# A nanobody against a Fur family regulator

A lysine sits at the end of a helix on this Fur family transcriptional regulator from Bacilli, offering both a positive charge and a long, greasy stem. Nearby lie a glutamate and several hydrophobic side chains. Our binder for this surface is a nanobody.

The target sequence: MTTFDDALNHLREENIRITPQRIAILEFLANAKTHPTAEDIYRAIAVKFPGMSVATVYNNLRLFTEIGFVKEMNYGDASSRFDFHTDPHYHAICKQCGKIADFHYPGLEDVEMAAQQLTGYTISSHRLEVYGVCPDCQKGGNN

The starting nanobody: QVQLQESGGGLVQAGGSLRLSCAASGNTRGIYSYGWYRQAPGKEREFVAAIWSLDFTSYADSVKGRFTISRDNAKNTVYLQMNSLKPEDTAVYYCASGFDKYWGQGTQVTVSS

The structures here are computed, and every verdict on binding is a prediction drawn from a modelled interface, with nothing measured. Numbering is sequential along each chain, without an antibody scheme. Each design makes one nanobody mutation and is compared with the incumbent, the best design so far.

## The aromatic residues of CDR2

What does F56W do? Predicted binding is sharply reduced. The nanobody's Phe56 rests against the target's Ile18, Pro20 and Ile23, whereas the tryptophan version cannot be placed reliably. The larger ring may be too bulky for this hydrophobic patch.

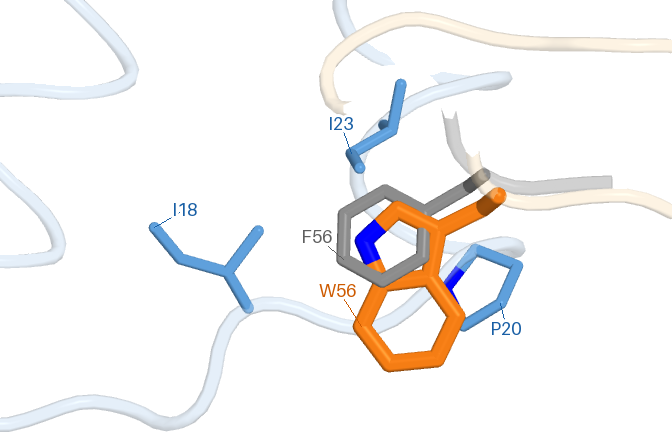
F56W beside Ile18, Pro20 and Ile23, with the old side chain gray, the new one orange and target residues blue. The close-ups each come from a single predicted structure, whose polar contacts are dashed; some don't hold up in repeat predictions, and the text doesn't count them.

How does W52Y fare? The modelled interface deteriorates badly. Trp52 lies against the target's Ala24, Lys48 and Phe49, and with tyrosine the complex becomes uncertain. A smaller ring with a polar tip probably covers this surface less well.

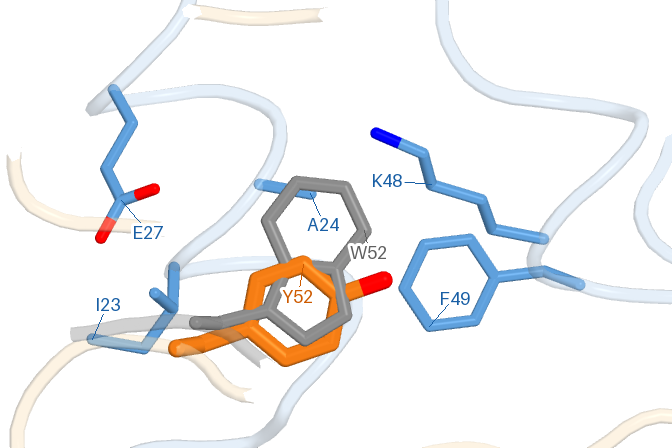
W52Y among the target's Ile23, Ala24, Glu27, Lys48 and Phe49.

## CDR3 and the target's lysine

What follows from D100W? Predicted binding falls steeply. Asp100 forms a salt bridge with the target's Lys48, which a neutral tryptophan cannot do. No dependable pose emerges, and either the lost charge or the added bulk could be responsible.

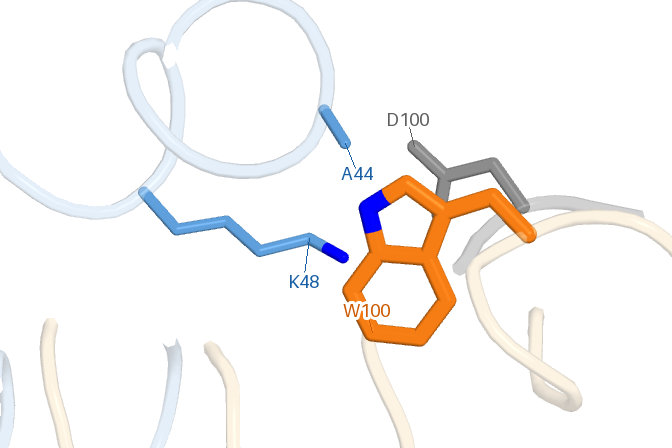
D100W laid onto the earlier design's pose, near the target's Ala44 and Lys48.

And F99K, next door? The modelled interface is much poorer. Phe99 nestles against the target's Glu27, Phe28 and Ile45, while the lysine variant has no clear placement. Even with a glutamate nearby, a charge probably sits badly in this largely nonpolar spot.

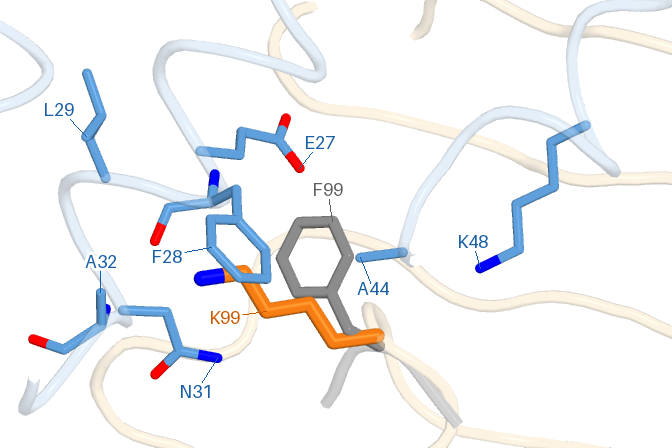
F99K laid onto the earlier design's pose, with target residues including Glu27, Phe28 and Lys48.

## Leu54 and CDR1

What comes of L54I? Predicted binding is greatly reduced. Leu54 only grazes the target's Leu8, Arg12, Ile18 and Ile23, yet its isomer leaves the binding mode unresolved. Such light contacts do not explain so large an effect.

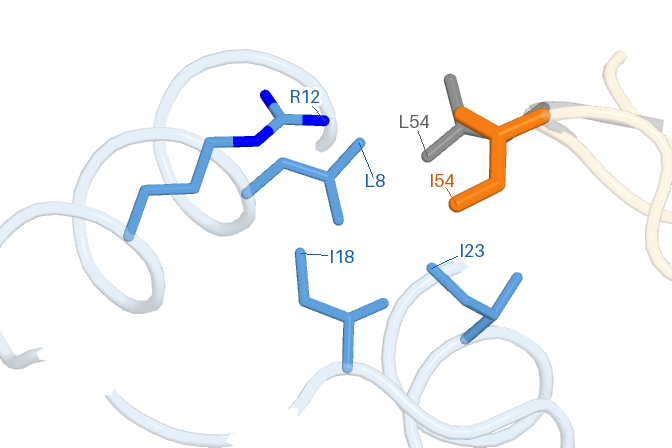
L54I near the target's Leu8, Arg12, Ile18 and Ile23.

Does Y32F make a difference? Predicted binding is essentially unchanged, and the incumbent stays. Tyr32 touches the target's Phe4, Glu27 and Ala30, while phenylalanine keeps only the Glu27 contact. The hydroxyl appears to contribute little.

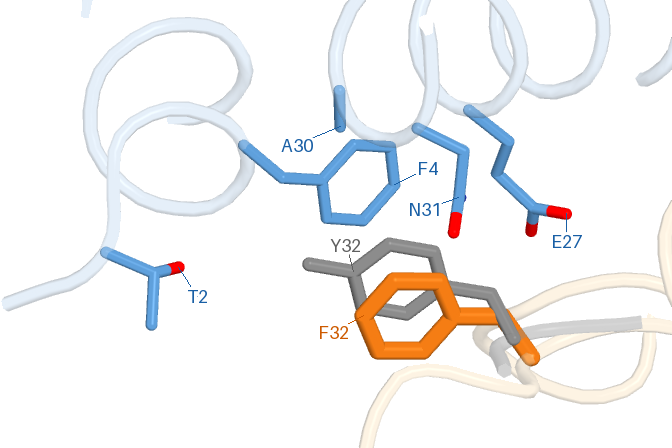
Y32F with target residues including Phe4, Glu27 and Ala30.

What about G30N? The modelled interface holds about steady. Glycine and asparagine both just brush the target's Asn31, so the added side chain seems to find little to do. The nanobody keeps Gly30.

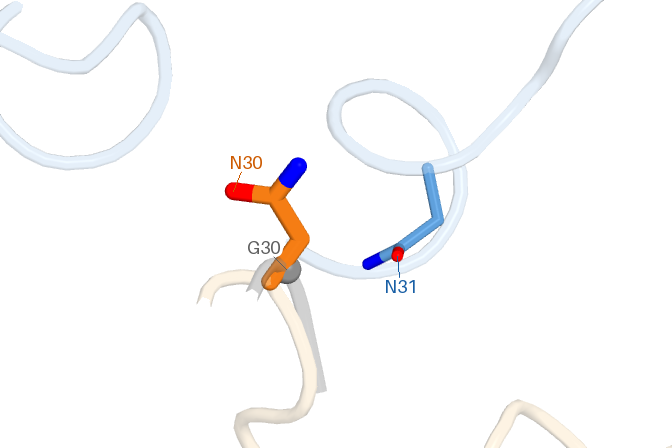
G30N beside the target's Asn31.

## Side chains across CDR3 and CDR2

Where does F99Y lead? The modelled interface deteriorates severely. Phenylalanine's fit against the target's Glu27, Phe28 and Ile45 gives way to an uncertain complex. Only a hydroxyl has been added, so together with the lysine result this suggests a spot that dislikes polar groups or extra length.

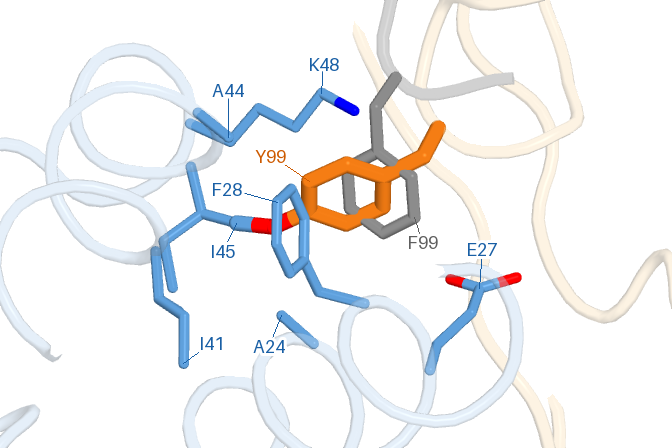
F99Y with target residues including Glu27, Phe28 and Ile45.

What is the effect of S58D? Predicted binding drops heavily. Ser58 hydrogen-bonds to the backbone of the target's Lys48, and the aspartate variant finds no convincing pose. If serine donates that bond to a carbonyl oxygen, a carboxylate could not take over the job.

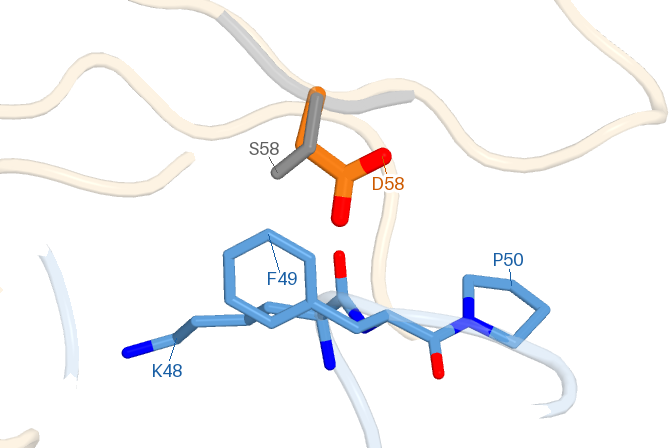
S58D laid onto the earlier design's pose, near the target's Lys48, Phe49 and Pro50.

How does L54N turn out? Predicted binding is far weaker. Leucine's faint contacts with the target's Leu8, Arg12, Ile18 and Ile23 give way to an unreliable placement. Polarity cannot be the whole story, since isoleucine also fares badly. Leucine's particular shape may matter, and the starting design remains the incumbent.

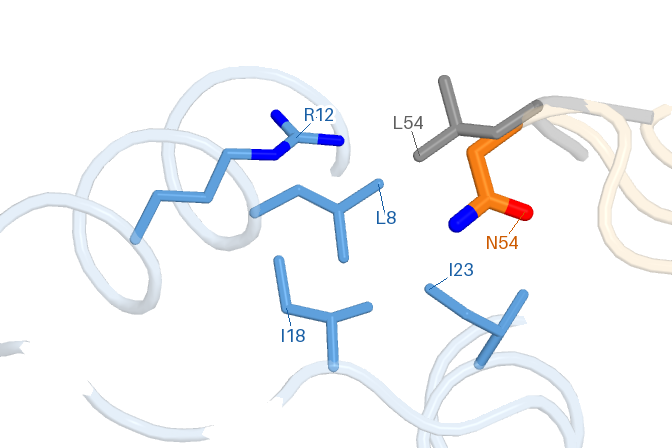
L54N near the target's Leu8, Arg12, Ile18 and Ile23.

## Around the target's Glu27

What happens with S33T? Predicted binding is reduced. Ser33 hydrogen-bonds to the target's Glu27, and although threonine retains a hydroxyl, its complex cannot be modelled with confidence. The extra methyl may crowd the site or turn the hydroxyl away.

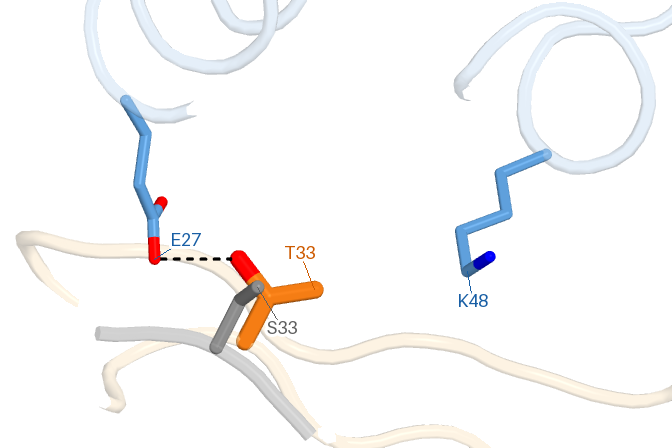
S33T with the target's Glu27 and Lys48.

And S53A? The modelled interface improves, making this design the incumbent. Ser53 touches the target's Phe4 and hydrogen-bonds to Glu27 through both side chain and backbone. Alanine keeps the Phe4 contact and gives up those bonds, while the nanobody's Tyr32 and Ser33 gain backbone hydrogen bonds to Glu27. A methyl plausibly suits the neighbouring aromatic ring, with CDR1 satisfying the glutamate instead.

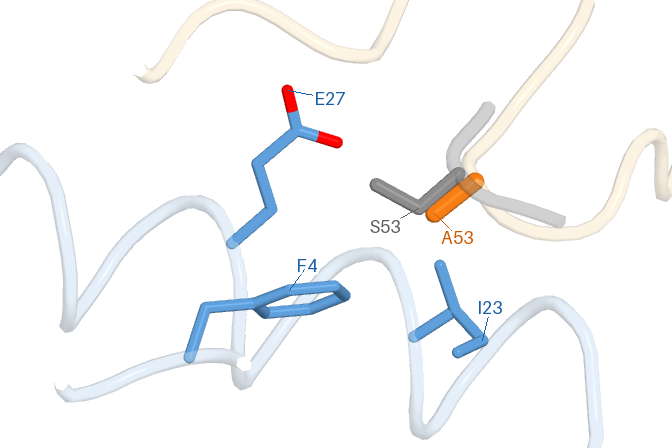
S53A among the target's Phe4, Ile23 and Glu27.

## The flanks of the interface

With Ala53 in place, what does S58K do? Predicted binding suffers a large loss. In this incumbent, Ser58 bonds to the backbone of the target's Lys48 and also touches Phe49. The lysine variant has no trustworthy pose, perhaps because a long, charged side chain is hard to fit so near the target's backbone.

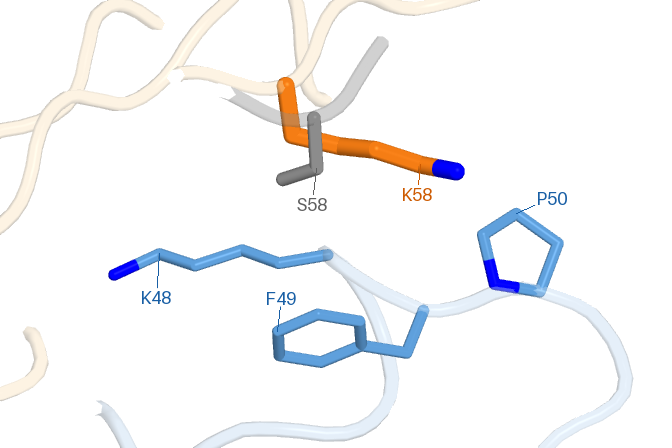
S58K near the target's Lys48, Phe49 and Pro50.

How does S58Q compare with the incumbent? The modelled interface deteriorates. Glutamine preserves both the bond to the target's Lys48 backbone and the Phe49 contact. In the nanobody's framework, however, Tyr37 loses touch with Lys48, and Phe47 with the target's Val47. The longer side chain may keep its bond at the price of nudging the framework away.

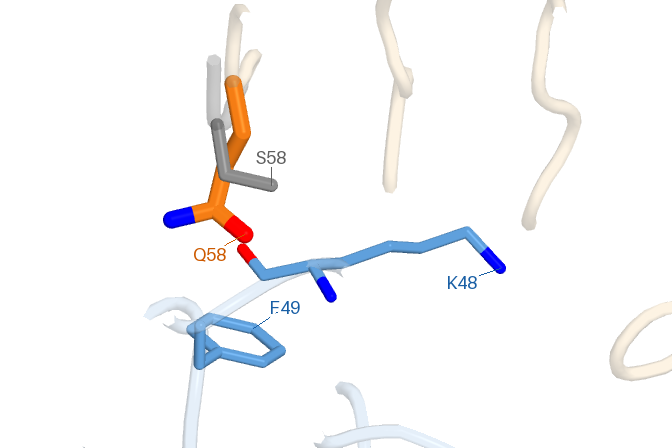
S58Q beside the target's Lys48 and Phe49.

What does F56L bring? Predicted binding is improved, and Leu56 joins Ala53 in the incumbent. Phenylalanine contacts the target's Ile18, Pro20 and Ile23, whereas leucine meets Ile18, Thr19 and Pro20. The backbone bonding to the target's Glu27 also shifts from Tyr32 and Ser33 to Ala53. Given the tryptophan result, this patch seems to prefer a more compact hydrophobic residue.

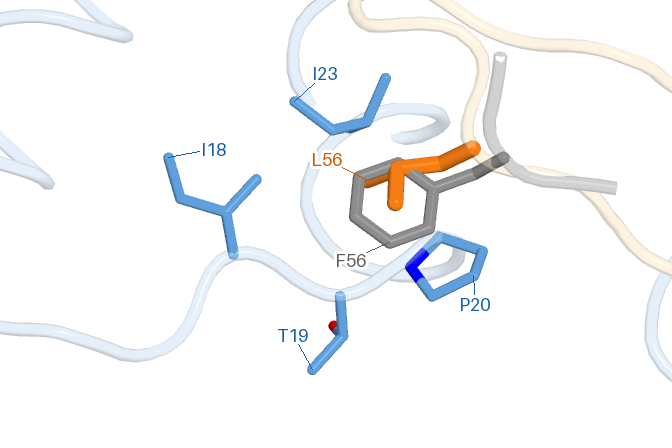
F56L against the target's Ile18, Thr19, Pro20 and Ile23.

How does F99L play out? The modelled interface improves, and the mutation is carried forward. Leucine keeps phenylalanine's contacts with the target's Glu27, Phe28 and Ile45. Around it, the backbone bonding to Glu27 returns from Ala53 to Tyr32 and Ser33. Tyr37 trades its packing against the target's Lys48 for a hydrogen bond, while Ser58 loses its bond to that residue's backbone. Unlike lysine or tyrosine, leucine is both compact and nonpolar, which may let the nanobody settle more comfortably.

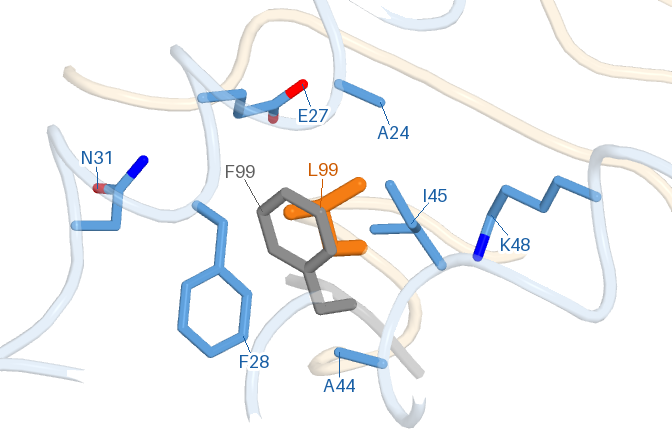
F99L with target residues including Glu27, Phe28, Ile45 and Lys48.

What does S58I do on this background? Predicted binding is greatly reduced. Ser58 now only skims the target's Lys48 and Phe49, whereas isoleucine presses against both and reaches Pro20. The nanobody's Ala50 gains contact with Lys48 and Trp52 bonds to Glu27, but Ala53 comes away from the target's Phe4 and Ile23. Like the other replacements for Ser58, isoleucine is larger, and its bulk may shift CDR2 out of position.

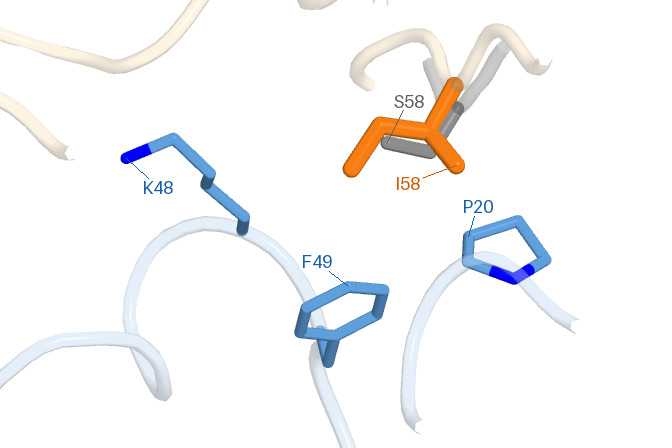
S58I against the target's Pro20, Lys48 and Phe49.

## What this target wants

The best design combines S53A, F56L and F99L. Its interface is modelled with confidence, and its predicted binding is far better than that of the starting nanobody.

Its sequence: QVQLQESGGGLVQAGGSLRLSCAASGNTRGIYSYGWYRQAPGKEREFVAAIWALDLTSYADSVKGRFTISRDNAKNTVYLQMNSLKPEDTAVYYCASGLDKYWGQGTQVTVSS

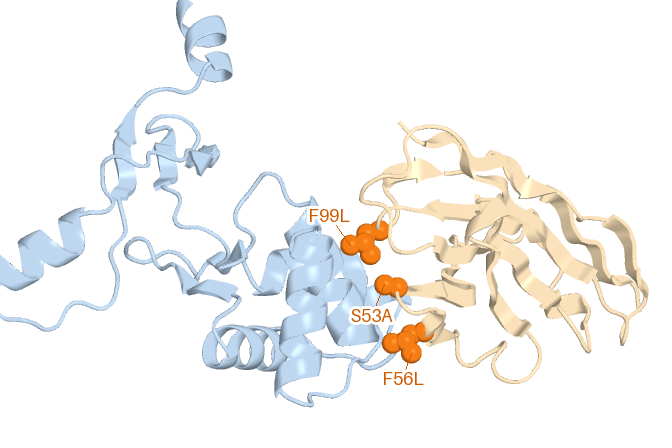
The final complex, with the target pale blue, the nanobody pale orange and the side chains changed by S53A, F56L and F99L as orange spheres.

The predictions favor polar partners for the target's two central charges. Its Glu27 takes hydrogen bonds from the nanobody's Ser33 side chain and the backbone of Tyr32 and Ser33. Its Lys48 pairs with Asp100 and bonds to Tyr37, while Trp52 and Phe47 lie against it.

Around those charges, they favor well-fitted nonpolar side chains. Alanine at 53 meets the target's Phe4 and Ile23, leucine at 56 covers the patch around Ile18 and Pro20, and leucine at 99 sits against Phe28 and Ile45. Position 52 prefers its broad tryptophan to tyrosine, and position 54 prefers leucine for less clear reasons. Positions 30 and 32 tolerate the mutations tried without gaining from them.

The models argue against tryptophan at 56 or 100, a charged or polar tip at 99, and threonine at 33. At 58 they favor keeping the small serine, since every larger side chain tried lowers predicted binding, even one that adds contacts.